# Shaping a nanobody interface against a heavy-metal-associated domain

The starting design is a 124-residue nanobody (VHH) whose position on its target cannot be predicted with confidence. That target is a heavy-metal-associated domain-containing protein from Sphingobacteriaceae, or possibly one domain of it. All structures and binding effects described here are computed, and none is an experimental finding.

Target sequence: MDVLIFKTSVATPGQASRLQPLLSALADIKQYTFDLEDCDRVLRIVSSRIEPQTINHILRIAGFSCEELK

Starting nanobody: DVQLVESGGGLVQPGGSLRLSCAASGFTASRYDMGWFRQAPGKEREFIGAINWSSGRTYYAVSEKGRFTISRDNSKNTLYLQMNSLRPEDTAVYYCAAKLKGFDRRTASYYEYWGQGTLVTVSS

Here is the predicted structure of the unmutated complex.
């Protein structure tokens, strides 16, 4: 299992809810969490084999910025 | 990989002040939050507060009454805890700790890395 951490532009629970169907469609995501109180608007993903670029693509399609924190 | 070393503990009279330091090495600050906990004899570890390293934004326990201030020095990878108006009930071993971002800041079990602790004794 890998833990991926992203800084995002997702600011509200409503925006995070818009991403739920897209993220839930990925079987390799075991768990994800938004910490919108964090100044980085953190998205944490627990996955088996997902590439960070896939997450970047999904958020960009939905209209949000996304940068992996390595 | 990550190493945390606390310093600055000691004996202090009630009403006194101490500044604790936590030197961090081997971690990528962009992925981690840092926090302070303490453990008094016979008690569970108690959350004091945490800091978002990049912004410097601090988060304190609900029970915190403003006597403690968390800060950091990015250039030295060092976390600080300024403790003022110390009371005998503040006697404890103080720990700095680090967790991956996205986990709850108040829950000790999410903190993967811990220092050895520094003892603070508040006594007349």
């Amino acid at each position: 299992m890998d833990v991926l951490i992203f800084k995002t532009s997702v600011a509200t629970p409503g925006q995070a809810s818009r991403l739920q169907p897209l993220l839930s469609a990925l079987a390799d995501i075991k768990q994800y969490t938004f910490d919108l109180e964090d100044c980085d608007r953190v998205l944490r993903i627990v996955s088996s084999r997902i590439e960070p670029q896939t997450i970047n693509h999904i958020l960009r399609i939905a209209g949000f910025s996304c940068e992996e924190l390595k | 990989d990550v190493q945390l070393v606390e310093s600055g503990g000691g004996l202090v009279q009630p009403g006194g002040s101490l500044r604790l330091s936590c030197a961090a090495s081997g971690f990528t600050a962009s992925r981690y939050d840092m926090g302070w906990f303490r453990q008094a004899p016979g008690k569970e570890r108690e959350f004091i507060g945490a800091i978002n390293w990049s912004s410097g934004r601090t988060y304190y326990a609900v029970s915190e009454k403003g006597r403690f201030t968390i800060s950091r020095d990015n250039s030295k990878n060092t976390l600080y805890l300024q403790m003022n108006s110390l009371r005998p009930e503040d006697t404890a071993v103080y720990y700095c700790a680090a967790k991956l971002k996205g986990f709850d800041r108040r829950t000790a079990s999410y903190y993967e890395y811990w220092g050895q602790g520094t003892l603070v004794t508040v006594s007349s």

Residues are numbered sequentially along each chain, not by an antibody scheme. Each step makes one or more substitutions in the template, the best design so far, and is judged against it.

## The CDR loops of the starting design

Step 1 makes R105H in CDR3, where the binder's Arg105 has no assignable partner on the target. Put simply, R105H is predicted to make this binder stick less tightly. The variant's placement is also uncertain, although losing the positive charge may matter, since histidine is mostly neutral. Arg105 stays.

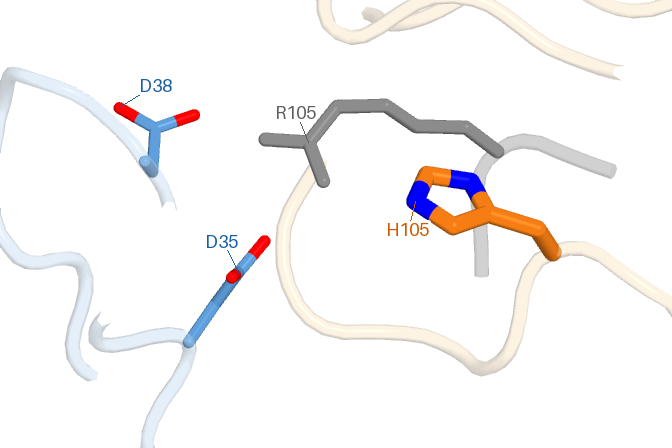
R105H is shown with the old side chain in gray, the new one in orange, and target residues Asp35 and Asp38 in blue. In every panel, a dashed line is a polar contact in that particular model; the text follows the consensus of the predictions, so the two can differ.

Step 2 replaces the same arginine with proline, R105P. The modelled complex holds together less tightly than the template's, again without a reliable pose. Proline restricts the backbone, but the simplest inference covering both substitutions is that arginine's charge or reach is useful here.

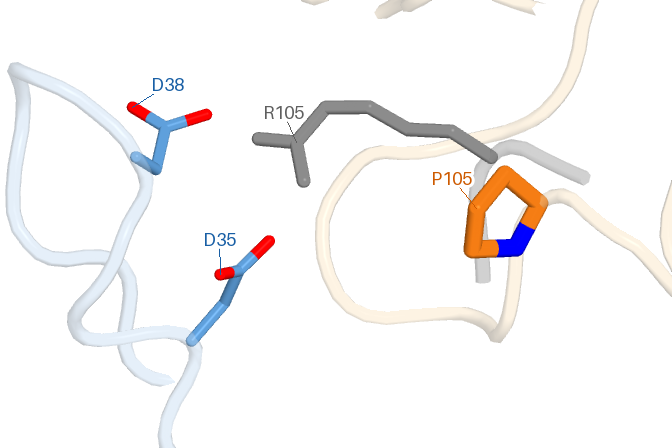
R105P is shown with target Asp35 and Asp38.

Step 3 combines R57H+K101W, in CDR2 and CDR3, where neither original residue has defined contacts. The prediction is a probable loss in affinity. The variant has no settled placement, and the effect cannot be assigned to either substitution alone. Both are set aside.

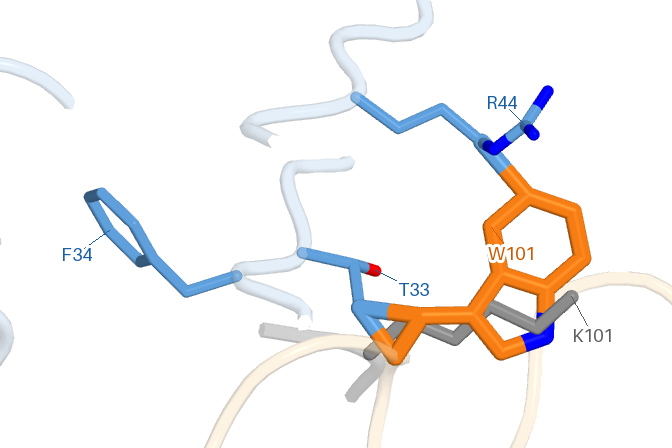
K101W is shown with target Thr33, Phe34 and Arg44, with the old binder laid onto the new pose.

Step 4 turns to CDR1 with S30W, exchanging a small polar residue of unknown contacts for a large aromatic one. In short, S30W is expected to loosen the binder's hold. No dependable structure shows why, and the template keeps Ser30.

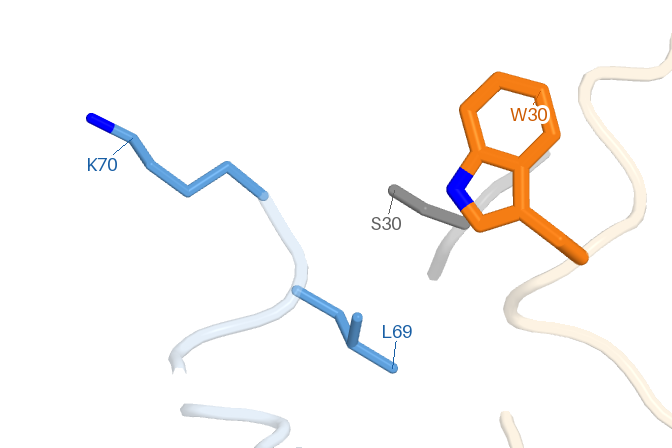
S30W is shown with target Leu69 and Lys70.

Step 5 makes R31W next door, where the partners of the binder's Arg31 are likewise undefined. This variant is computed to bind less tightly than the template. Its pose remains unresolved, but the two CDR1 results suggest that aromatic bulk alone does not anchor this loop.

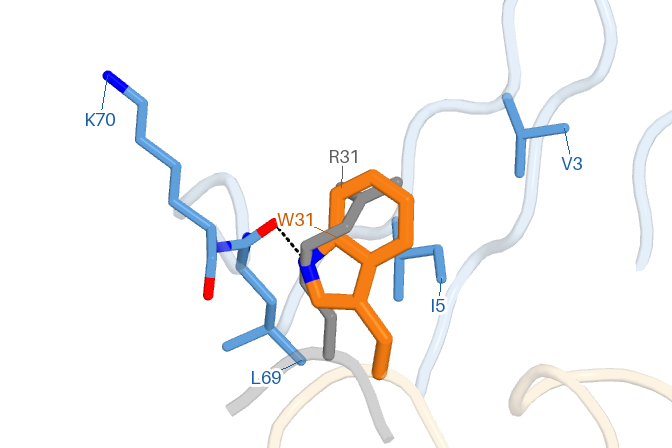
R31W is shown with target Val3, Ile5, Leu69 and Lys70.

Step 6, G102Q, adds a side chain to a CDR3 glycine with no established contacts. The computed result is probably a loss in affinity, so glycine stays. There are no trustworthy contacts to interpret, though the loop may need glycine's small size or backbone freedom.

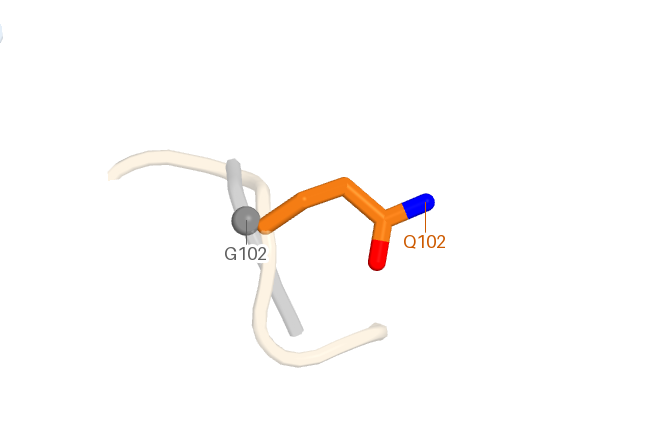
G102Q is shown with the old binder laid onto the new pose and no target residue near enough to draw.

Step 7 pairs D33H+Y59L, in CDR1 and CDR2. Neither the binder's Asp33 nor its Tyr59 has an identifiable partner. Put simply, the pair is predicted to make the binder stick more tightly. A confident pose now appears, in which binder His33 hydrogen-bonds to target Asp38, while binder Leu59 makes no lasting contact. Replacing a negative charge with a hydrogen-bond donor beside an acidic residue is a plausible reason, but neither substitution is tested alone. Both enter the template.

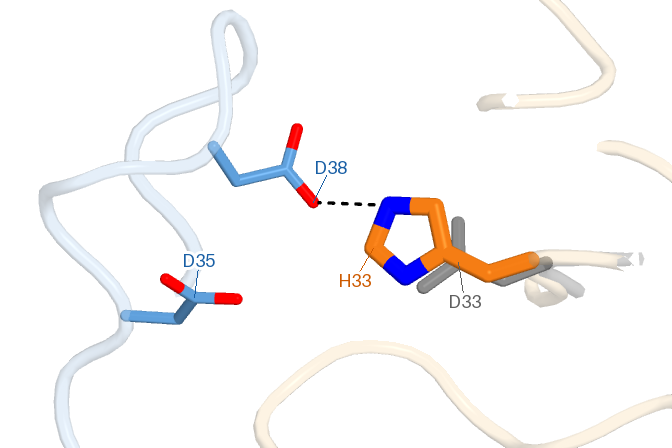
D33H is shown with target Asp35 and Asp38.

## The target's acidic loop

Step 8 makes N52R in CDR2. The binder's Asn52 hydrogen-bonds to Asp38 and Asp40, in a target loop that also carries Glu37 and Cys39. The resulting complex is predicted to be far weaker than the template's, and the binder can no longer be placed reliably. Arginine complements the loop's charge, but it is probably too long to reproduce the hydrogen bonds of the compact amide. Asn52 is retained.

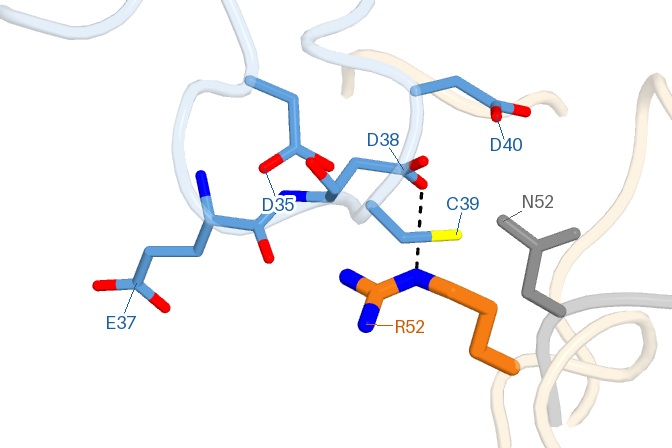
N52R is shown with target Asp35, Glu37, Asp38, Cys39 and Asp40.

Step 9 makes R106N in CDR3, where binder Arg106 forms a salt bridge with target Glu37. The prediction points to a large loss in affinity, and the pose becomes uncertain. Asparagine is short and neutral and cannot form that bridge, which suggests that the ion pair helps hold CDR3 in place. The template is unchanged.

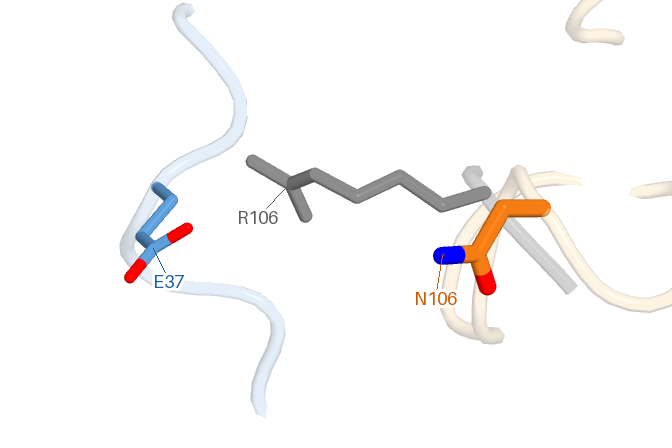
R106N is shown with target Glu37.

## CDR3 against the target's strands

Step 10 makes F103E. The binder's Phe103 rests against Arg44, on a strand of the target. In plain terms, F103E is expected to leave the binder sticking about as before. Glu103 keeps the packing and adds a salt bridge to Arg44, while binder Asp104 no longer lies near the like-charged target Glu37. The cost of stripping water from a carboxylate may offset these apparent benefits. The substitution is not carried forward.

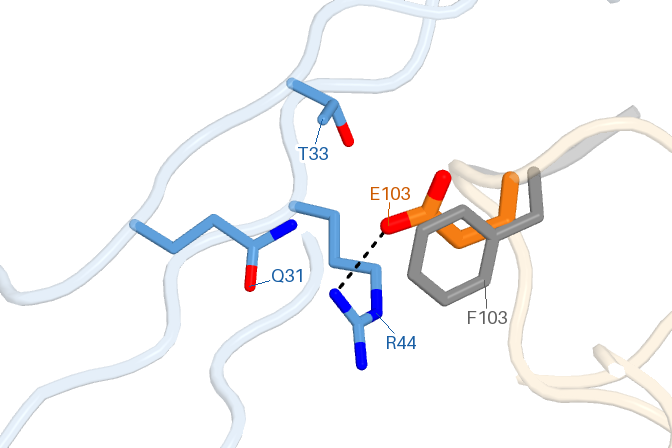
F103E is shown with target Gln31, Thr33 and Arg44.

Step 11 makes F103L, replacing the same ring on target Arg44 with a smaller, branched side chain. The modelled complex binds far more tightly than the template's. Leu103 still lies against Arg44, and binder Asp104 is again clear of target Glu37. Because F103E also removes that repulsion, the contacts alone do not explain the gain. Leucine may fit better than phenylalanine while avoiding the desolvation cost of glutamate. F103L joins the template.

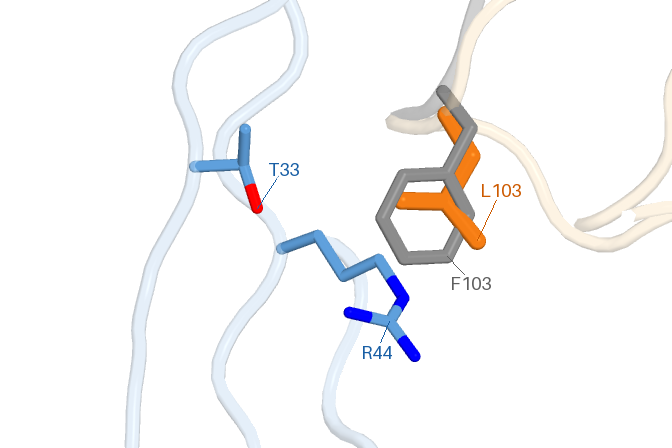
F103L is shown with target Thr33 and Arg44.

## In and around the loop contacts

Step 12 makes S55R in CDR2, where binder Ser55 only grazes target Cys39. The computed outcome is a probable gain in affinity. Arg55 lies along target Cys39 and Asp40 and forms a salt bridge with the latter. It also approaches the positive Lys7 of the target, but the new packing and ion pair appear to outweigh that repulsion. S55R is carried forward.

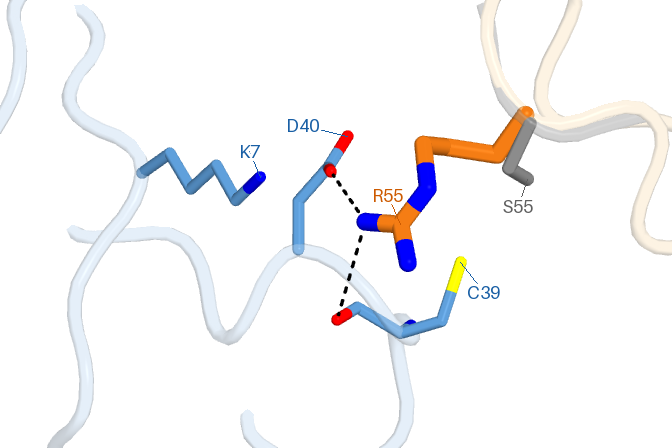
S55R is shown with target Lys7, Cys39 and Asp40.

Step 13 makes M34L in CDR1. The binder's Met34 has no persistent contact with the target. Put simply, M34L is predicted to tighten the binder's hold. Leu34 has no such contact either, so the interface offers no direct explanation. This position usually points into the nanobody core, and leucine may support the loop better from beneath. The template takes Leu34.

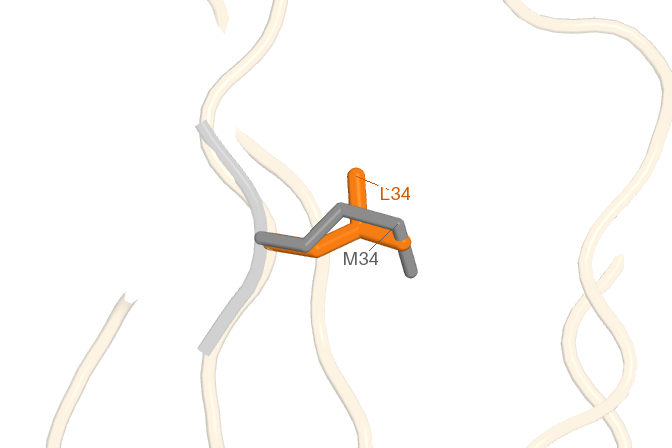
M34L is shown with no target residue close enough to draw.

Step 14 applies N52R to the current template, whose Asn52 still hydrogen-bonds to target Asp38 and Asp40. The variant is computed to bind far less tightly than the template. Arg52 instead packs against target Glu37 and forms a salt bridge with it. Binder Trp53 gains a backbone-to-backbone hydrogen bond with Glu37 and touches target Cys39 and Arg41. Meanwhile, binder Arg55 loses its packing on target Cys39 and Asp40 and moves away from target Lys7. As in step 8, arginine seems incompatible with the arrangement that asparagine supports, and the new contacts do not compensate. Asn52 stays.

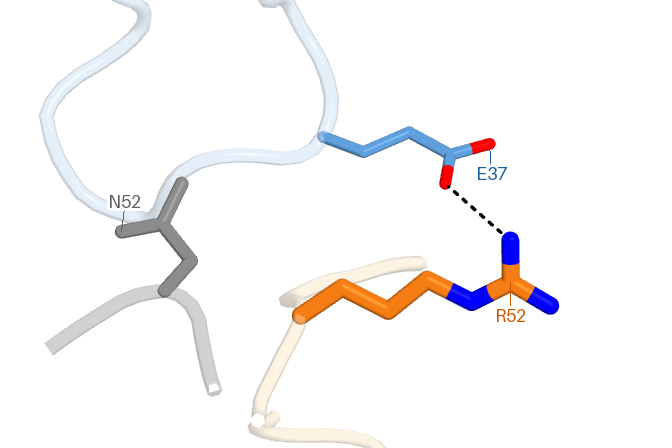
N52R is shown with target Glu37, with the old binder laid onto the new pose.

Step 15 combines H33V+D104S. Binder His33 hydrogen-bonds to target Asp38, whereas Asp104, in CDR3, has no regular partner on the target. The prediction is for a probable large loss in affinity. Val33 only brushes Asp38, Ser104 makes no lasting contact, and binder Arg105 now leans on Asp38. The missing hydrogen bond is a likely cause, consistent with step 7, although D104S could also affect the shape of CDR3. Neither substitution is kept.

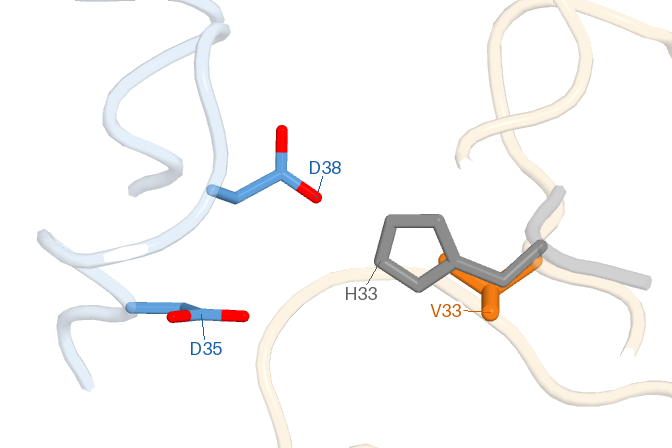
H33V is shown with target Asp35 and Asp38.

Step 16 makes G102D in CDR3, where Gly102 lightly touches the target's strand residues Thr33, Asp35, Val42 and Arg44. The modelled complex is far weaker than the template's and has no dependable pose. Repulsion from target Asp35 may contribute, but neutral glutamine also fares worse in step 6. A lack of room, or a need for glycine's flexibility, would account for both results. Gly102 remains.

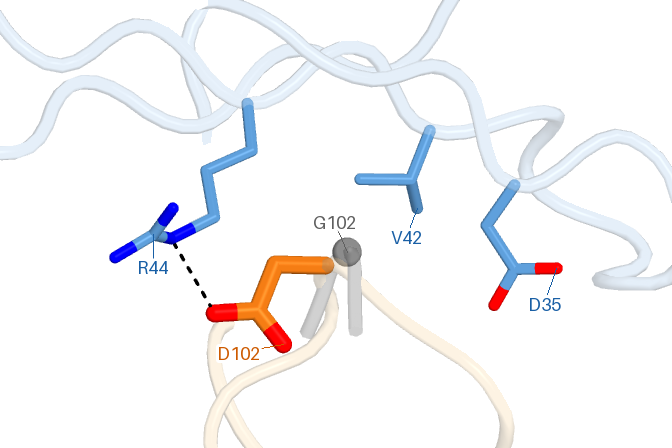
G102D is shown with target Asp35, Val42 and Arg44.

## The assembled interface

The best design carries D33H+M34L+S55R+Y59L+F103L. It has a confidently modelled interface and is predicted to bind far more tightly than the starting nanobody.

Final nanobody: DVQLVESGGGLVQPGGSLRLSCAASGFTASRYHLGWFRQAPGKEREFIGAINWSRGRTLYAVSEKGRFTISRDNSKNTLYLQMNSLRPEDTAVYYCAAKLKGLDRRTASYYEYWGQGTLVTVSS

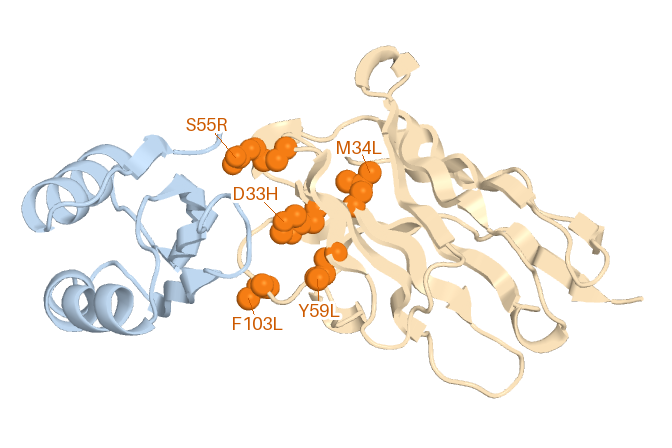
The whole final complex is shown with the target in pale blue, the binder in pale orange, and the side chains that differ from the start as orange spheres.

The predictions favor a binder that surrounds the target's acidic loop with hydrogen-bond donors and positive charges of suitable length. Binder His33 and Asn52 supply compact polar groups to target Asp38, with Asn52 also reaching Asp40. Long basic side chains make the salt bridges: binder Arg55 and Lys101 to target Asp40, and binder Arg105 and Arg106 to target Glu37. Binder Arg55 and Arg57 also cover target Cys39.

Across the strands, the favored design relies on packing. Binder Leu100 meets target Val3 and Ile5, and binder Lys101 rests on target Val42. Glycine is preferred at binder position 102, and leucine at 103, opposite target Arg44. In CDR1, Thr28, Ser30 and Arg31 gather around the target's terminal Leu69 and Lys70, with Ser30 and Arg31 hydrogen-bonding to the target backbone. Leucine at binder position 34 appears to help indirectly.

The predictions argue against tryptophan at binder positions 30 and 31, added bulk at 102, and giving up the arginines at 105 and 106. They also caution against choosing by charge alone. Facing the same acidic loop, arginine improves predicted binding at position 55 and sharply reduces it at 52, so the favored design adds charge where a long side chain can reach its partner while leaving the existing hydrogen bonds intact.